User: The target is a group II intron maturase-specific domain-containing protein from Actinomycetota.

Target sequence: MAEVGLRLHPTKTRIVYCKDANRRLGHEHTAFTFLGYTFRARAARGRNGRLFASFQPAISRQALTALGRQVRHWRLHRRSNVTLADLARTINPIVRGWMAYYGAFYRSALSVLLTRINSYLVRWIRKKYKRLRPMRKASAAWQRAVTGSPGLFAHWRWVPTFR

Starting minibinder sequence: QLPGIRIEVYKFDVEGGILYDILIFGKTKEDVLEVAEEYKRIFEELGFEATIIDDPEQDDDDEFEIELNVFVQ

Predicted starting complex, target first:
């Protein structure tokens, strides 16, 4: 029985894997619940996600995947040699376009993607400022940035949180 | 034991169902790819469509990231 101790937050989260791979049953360091299944090294058991009759407009899977890939390839978290304002200047024109194009009918899906951008920015904070590497301190710095400059990133008026 | 494996999941309501973006972070390219391939196999065995989006990306030699999409109708 192999067990991986991962714990999952609904929108994002992570658990550093606990070292002892021999941790036996009852210890859930390597398990998480996703799609109604609890995942361990071995297997999760099926429970269908229930589709419900949603006849409202919905964004395509391909469009979301493309936007997510674009966000990932910006590599914001690696740009520790520039300022937060420089990052904003780089992405704001693109993000404003997304807000205008997708915001009328797909705002909830777009908001999830915008939260993902903020998660990269928190990683940037933690990378650039070693004293802020603990998540608690990074979260406080994030809060100060959003409160002090709420218009810095175009999307902060919709999504100011990173989780 | 793989220290430093971290996972973030993002859930999207999309046309035809739900798309889950699973971001896997780890210390080496091999670690994140191995976890992504294992999860892809598991999800495919469960009947879901699962796709690894890109090759692992390196972050200043400290952390690699890979993305796995899982689609649920």
């Amino acid at each position: 029985m192999a067990e991986v101790g991962l714990r999952l937050h609904p929108t994002k989260t992570r658990i550093v894997y606990c070292k002892d791979a021999n941790r036996r049953l009852g210890h859930e360091h390597t398990a998480f619940t996703f799609l109604g299944y609890t995942f361990r090294a071995r297997a999760a058991r099926g429970r269908n996600g229930r589709l419900f009759a949603s006849f409202q407009p919905a964004i395509s899977r391909q469009a979301l995947t493309a936007l997510g890939r674009q966000v990932r390839h910006w590599r914001l978290h690696r740009r520790s040699n520039v300022t937060l304002a420089d990052l904003a200047r780089t992405i704001n024109p693109i993000v404003r376009g997304w807000m205008a194009y997708y915001g009328a009918f797909y705002r909830s899906a777009l908001s999830v993607l915008l939260t993902r951008i903020n998660s990269y920015l928190v990683r940037w904070i933690r990378k650039k400022y070693k004293r802020l590497r603990p998540m608690r301190k990074a979260s406080a710095a994030w809060q100060r940035a959003v409160t002090g400059s709420p218009g810095l990133f175009a999307h902060w008026r919709w999504v100011p949180t990173f989780r | 034991q793989l220290p430093g494996i971290r996972i973030e999941v993002y859930k999207f309501d999309v046309e035809g169902g739900i798309l889950y973006d699973i971001l896997i972070f780890g210390k080496t390219k091999e670690d994140v790819l191995e976890v992504a391939e294992e999860y892809k196999r598991i999800f495919e065995e469960l009947g879901f469509e699962a796709t690894i989006i890109d090759d692992p990306e390196q972050d200043d030699d400290d952390e690699f990231e890979i993305e796995l999409n899982v689609f649920v109708q």

Expert: All structures and outcomes here are computed predictions, with no lab measurement behind them.

User: What does D21K+N69K do to the binder?

Expert: The mutant ranks lower than the starting sequence, which remains the parent. On the binder's strands, D21 forms a salt bridge with the target's R116, and N69 hydrogen bonds to the target's T65. With both lysines, the model cannot place the binder reliably. Positive charge facing an arginine plausibly repels, though either mutation could be responsible.

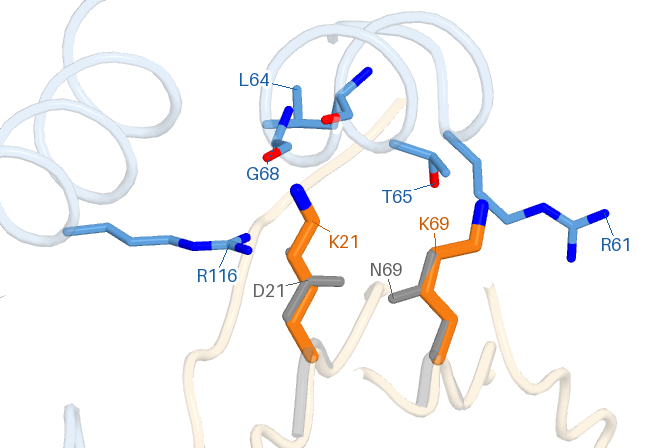
D21K+N69K overlaid on the parent's pose near the target's R61, T65 and R116, with old side chains gray, new ones orange and target residues blue. Only one of the repeated predictions is pictured each time, with dashes for its possible hydrogen bonds; the text goes by what most predictions agree on, which may be fewer bonds.

User: What about G4V+E65Y?

Expert: It underperforms in silico, and its binding position is uncertain. The binder's G4 is a loop residue with no consistent contact, while its strand residue E65 engages the target's R72, Y120 and R123. Tyrosine cannot keep the salt bridge to R123, and valine may restrict the loop, but the two effects cannot be separated.

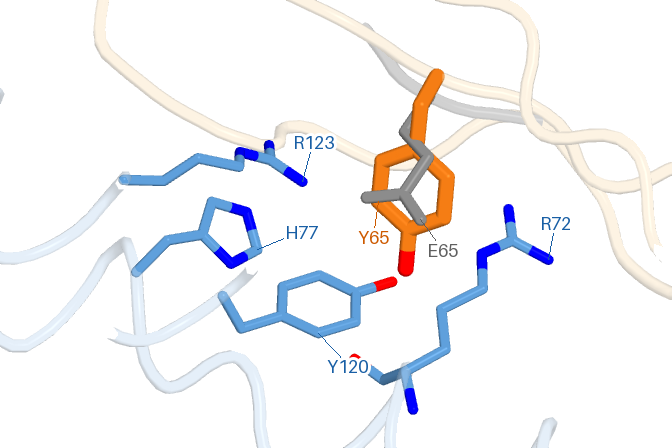
E65Y overlaid on the parent's pose, with the target's R72, H77, Y120 and R123.

User: How does R6L+E8K+Y10K fare?

Expert: It is less likely to bind, by the model, and has no dependable pose. All three mutations lie on the binder's first strand. R6L removes a positive charge near the target's R123, and E8 has no regular partner. Y10, however, rests against the target's V112 and R116, so trading that ring for a positive charge may outweigh any relief.

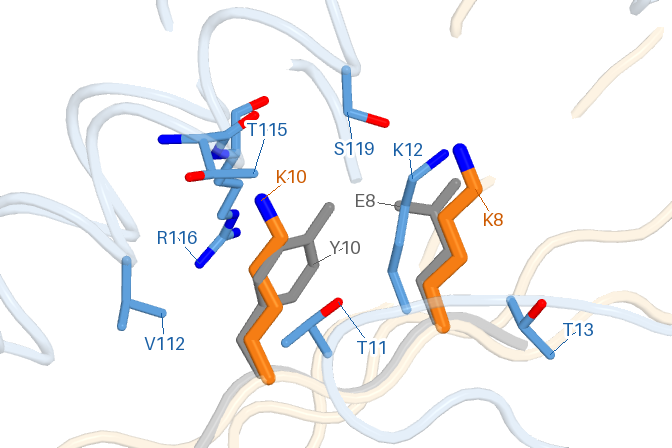
E8K and Y10K overlaid on the parent's pose, near the target's K12, V112 and R116.

User: And F12L+L23R+F25L?

Expert: This mutant is expected to be a weaker binder, again without a trustworthy pose. The binder's F12 sits in a hydrophobic patch formed by the target's L64, A109, V112 and L113, which leucine may fill less well. On the second strand, L23 only grazes the target's R116 and Y120, and F25 its R123. An arginine at 23 could also be repelled by R116.

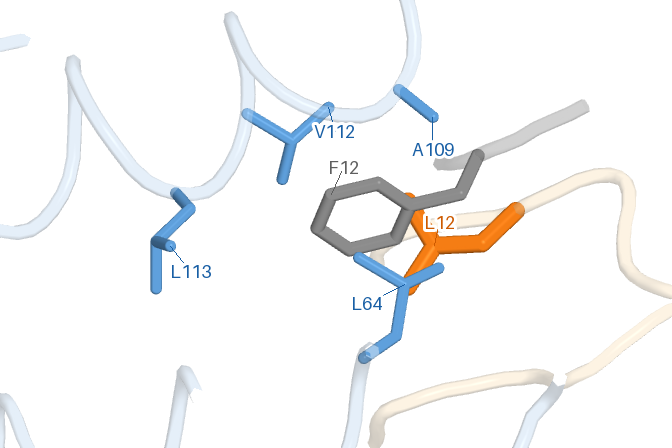
F12L beside the target's L64, A109, V112 and L113.

User: What happens with L2I+D59F+E65F?

Expert: It ranks far higher and becomes the parent sequence. On the binder's fourth strand, D59 touches the target's H77 and pairs with its R123. F59 gives up that salt bridge but lies against H77, Y120 and R123, adding a backbone hydrogen bond to H77. The binder's F65 keeps only packing on the target's R72, and its I2 newly reaches the target's T13.

The pose shifts too, bringing the binder's I7, V9 and Y20 against the target's L35, Y37 and F39, respectively. A ring at 59 plausibly suits its flat neighbors, but no mutation can take sole credit.

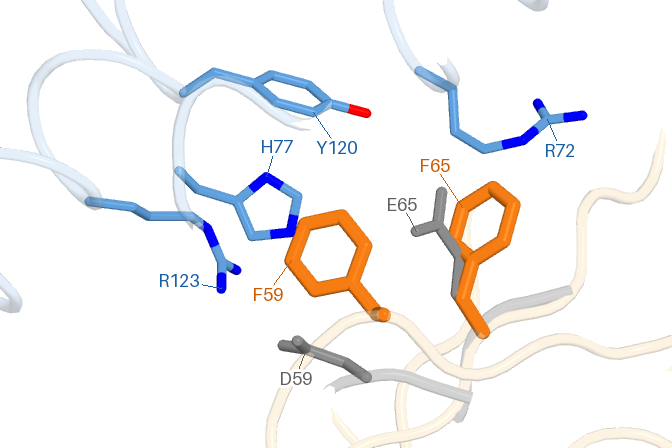
D59F+E65F with the old binder overlaid on the new pose, beside the target's R72, H77, Y120 and R123.

User: What does Q73E do to that parent?

Expert: It ranks worse. The binder's terminal Q73 has no stable contact, and E73 only brushes the target's A41 and R42 in a shifted pose. These contacts do not explain the decline.

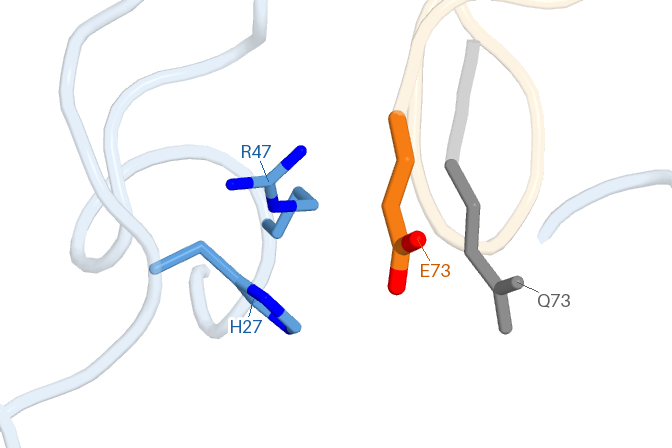
Q73E with the old binder overlaid on the new pose, alongside the target's H27 and R47.

User: How about N69H?

Expert: It outperforms the parent in silico and is carried forward. In the parent, the binder's N69, on its fifth strand, hardly reaches the target's T65. H69 packs against it as the pose adjusts, so the larger polar ring probably fits this spot better.

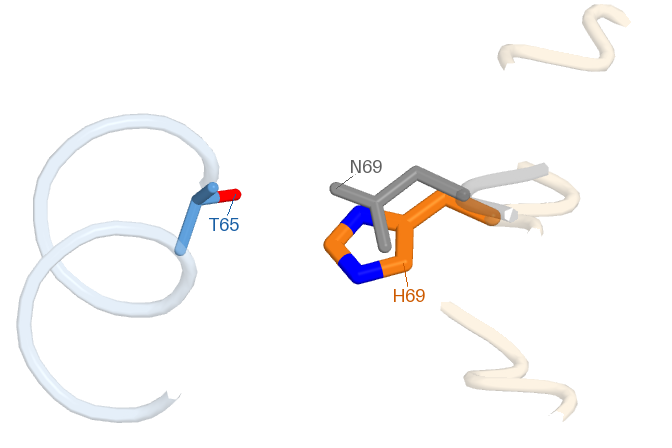
N69H next to the target's T65.

User: Does D13E change anything?

Expert: The ranking is about the same, so the parent stays. Either acid at this first-strand position only skims the target's I59, S108 and A109. The extra methylene seems to find nothing useful.

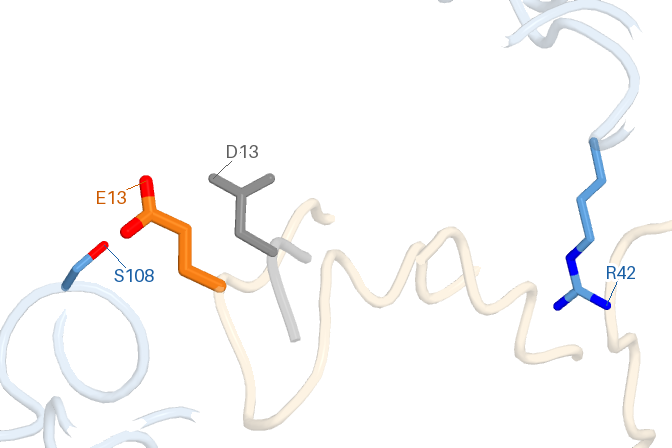
D13E with the target's R42 and S108.

User: What about L19Y+D60N?

Expert: This mutant is expected to be a much weaker binder. On the second strand, Y19 packs against the target's L64, which L19 only grazes. But the binder's D60 forms salt bridges with the target's R78 and K127, and neutral N60 holds neither. In the shifted pose, the binder's D61 also loses R78, and its K11 approaches the like-charged target R40. Lost charge pairing is a likely cause, though tyrosine may contribute.

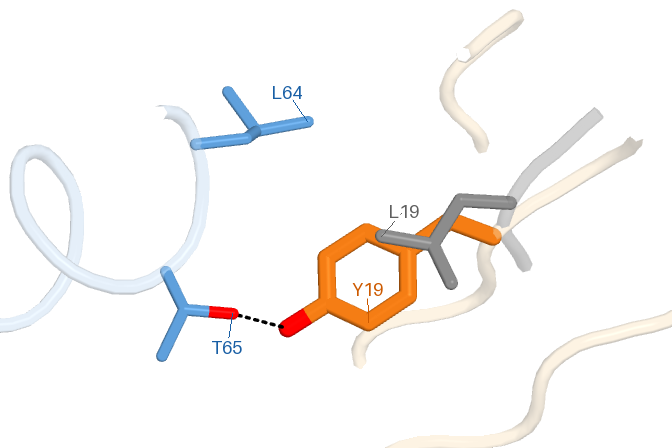
L19Y beside the target's L64 and T65.

User: And E67D?

Expert: It ranks lower. The binder's E67, on the fifth strand, forms a salt bridge with the target's R72, which D67 scarcely reaches. The binder's D60 also loses its bridge to the target's R78. Since the charge is unchanged, side-chain length appears to matter here.

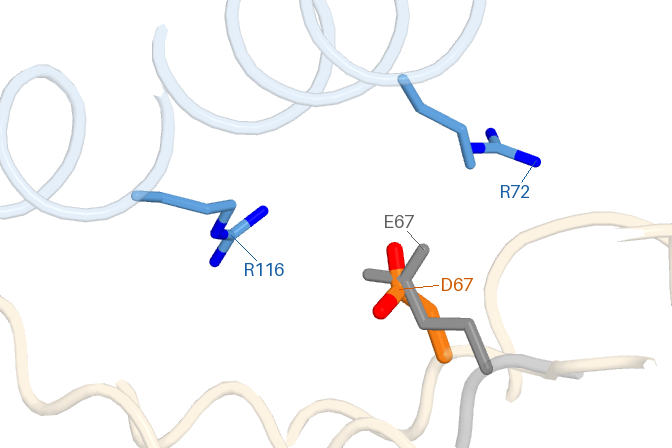
E67D with the target's R72 and R116.

User: How does V72F compare with the parent?

Expert: It performs about equally in silico and is not kept. Near the binder's C terminus, V72 lightly touches the target's F39, whereas F72 lies against its F32, F39 and A41 in a shifted pose. The added hydrophobic contact brings no clear predicted benefit.

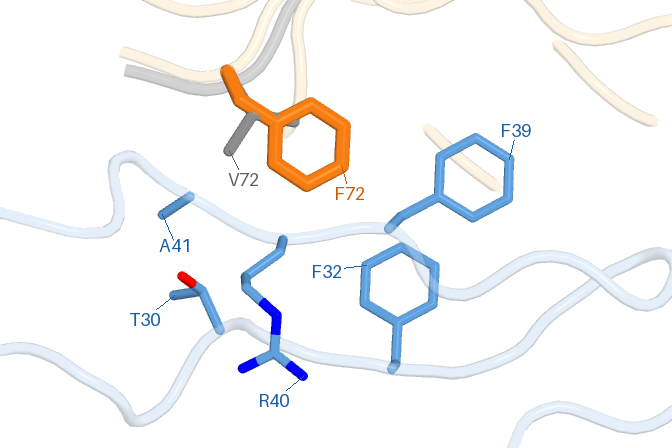
V72F beside the target's F32, F39 and A41.

User: What does the reversion I2L do?

Expert: The ranking hardly moves, and I2 stays. In the binder's N-terminal loop, I2 rests on the target's H9, while L2 just brushes its T11. This suggests that L2I contributes little to the large gain from L2I+D59F+E65F.

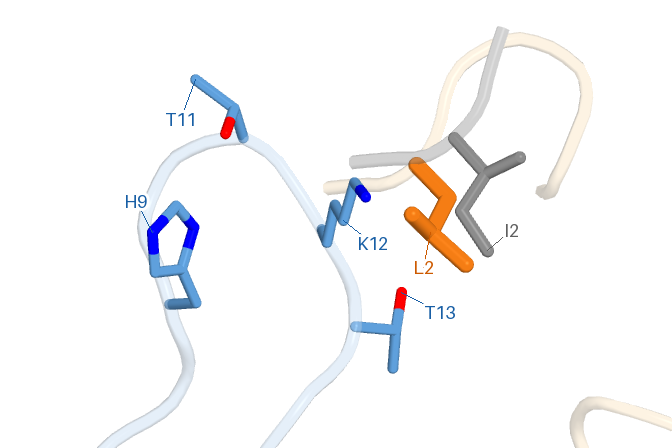
I2L near the target's H9, T11, K12 and T13.

User: What about F48I?

Expert: It is about as likely to bind, by the model, so the parent is unchanged. The binder's loop residue F48 has no persistent contact, while I48 meets the target's F39 as the pose moves. Either hydrophobic side chain seems acceptable.

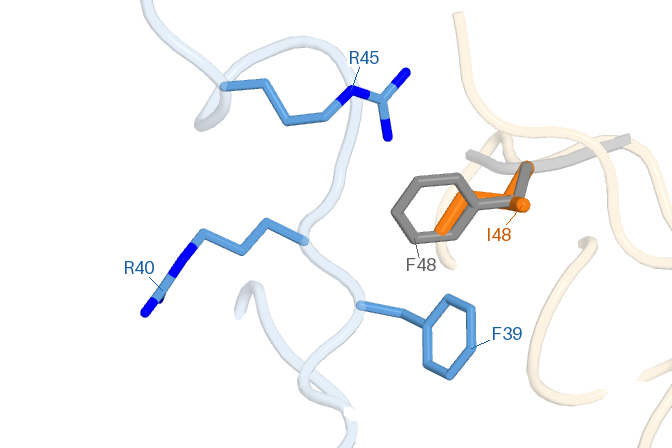
F48I with the old binder overlaid on the new pose, near the target's F39, R40 and R45.

User: How does K11I+E15Q+H69F do?

Expert: It ranks far worse. Binder position 11 only grazes the target's V112 with either residue. In the binder's loop, Q15 keeps E15's backbone hydrogen bond with the target's I59 and adds contacts along A58 to S60. The binder's F69 packs on the target's T65, as H69 does. These local contacts do not account for the drop, although the pose shifts and the binder's D60 loses its salt bridge to the target's R78.

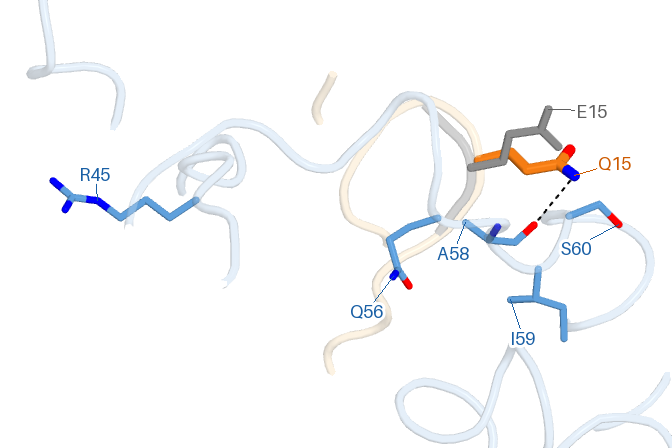
E15Q beside the target's A58, I59 and S60.

User: And E45L+I53L?

Expert: This mutant underperforms by a wide margin in silico. Position 45, on the binder's helix, has no steady partner before or after, and loop position 53 only skims the target's T65 and R69 either way. The pose moves, but the contacts offer no explanation.

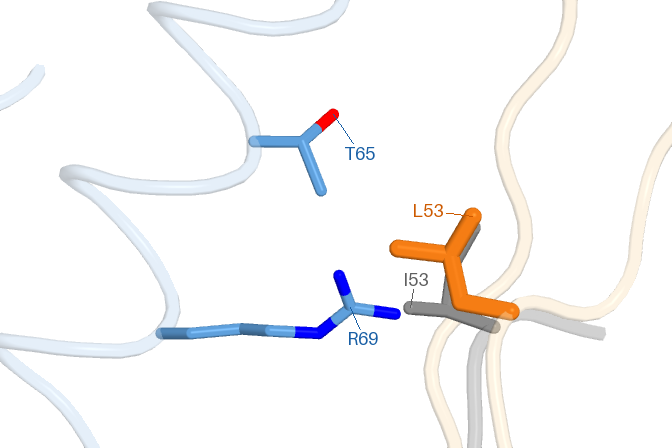
I53L near the target's T65 and R69.

User: What happens with I2L+E45M+E57Q?

Expert: It is much less likely to bind, by the model. The binder's E57, on the fourth strand, forms salt bridges with the target's R72 and R75, while Q57 offers just a hydrogen bond to R75. In the shifted pose, the binder's L2 touches the target's T13 instead of H9, and M45, like E45, has no lasting contact.

I2L alone is neutral, so the lost bridges are a plausible cause. However, both mutants that replace E45 rank far lower, so its charge or its role in the helix may matter too.

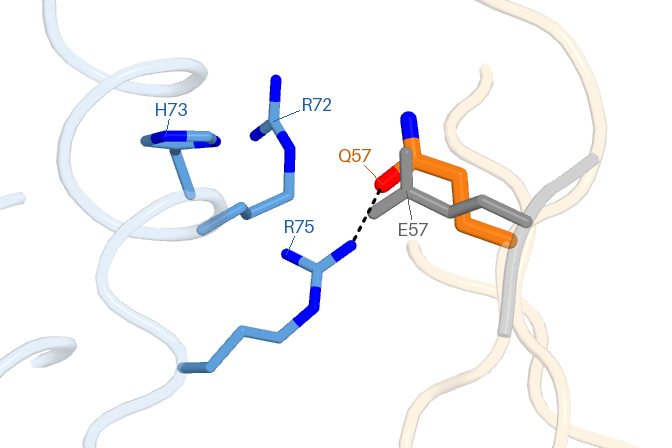
E57Q with the target's R72, H73 and R75.

User: What about F12Y+F65E?

Expert: It ranks higher and becomes the parent sequence. The binder's Y12 keeps F12's packing on the target's L64, V112 and L113 and adds A109. Its restored E65 still lies against the target's R72 and now forms a salt bridge with R75. As the pose shifts, the binder's Y10, D13 and E57 gain hydrogen bonds to the target's S119, S108 and H73, respectively.

Either mutation could drive the gain. Since F65 proves dispensable here, D59F is the likeliest source of the earlier large improvement, though it is never tested alone.

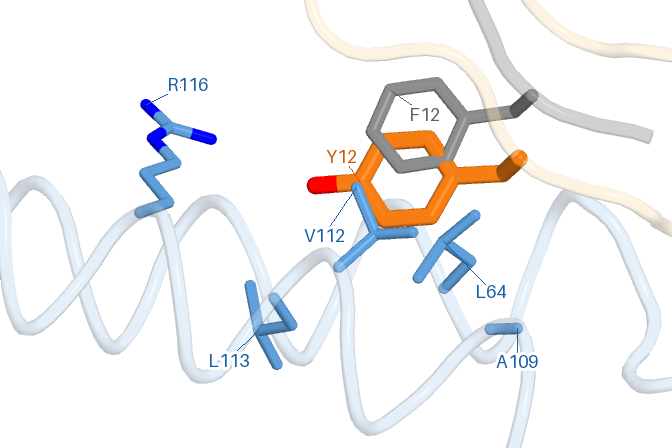
F12Y beside the target's L64, A109, V112, L113 and R116.

User: Which design is best overall?

Expert: The F12Y+F65E mutant, which differs from the start by L2I+F12Y+D59F+N69H. It ranks far higher than the start, and its interface is predicted with confidence.

Final sequence: QIPGIRIEVYKYDVEGGILYDILIFGKTKEDVLEVAEEYKRIFEELGFEATIIDDPEQFDDDEFEIELHVFVQ

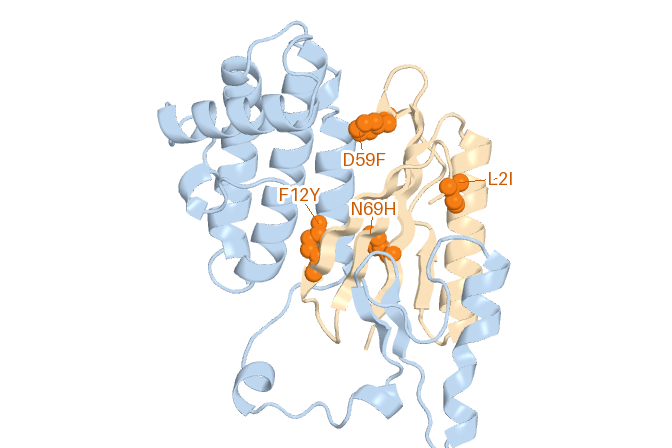
The whole final complex, with the target pale blue, the binder pale orange and side chains that differ from the start as orange spheres.

User: What does this target want from a binder?

Expert: The predictions favor acids facing its arginine-rich helices, with rings at a few packing sites. The binder's E57, E65 and E67 pair with the target's R72 or R75, its D60 with R78, R123 and K127, and its D21 and E67 with R116. At 67, glutamate is favored over the shorter aspartate.

For rings, the predictions favor phenylalanine at binder position 59 against the target's H77, Y120 and R123, tyrosine or phenylalanine at 12 in the L64, A109, V112 and L113 patch, and histidine at 69 against T65. The binder's Y10 covers the target's V112 and R116, while its Y20, I22 and F43 meet the aromatic strand surface of F32, F34, Y37 and F39. Extra bulk at binder position 72 brings no predicted gain.

The predictions argue against Q73E and E67D individually. On the weaker evidence of combined mutations, they also argue against adding positive charge near the target's R116, shrinking the ring at binder position 12, and neutralizing the binder's E45, E57 or D60.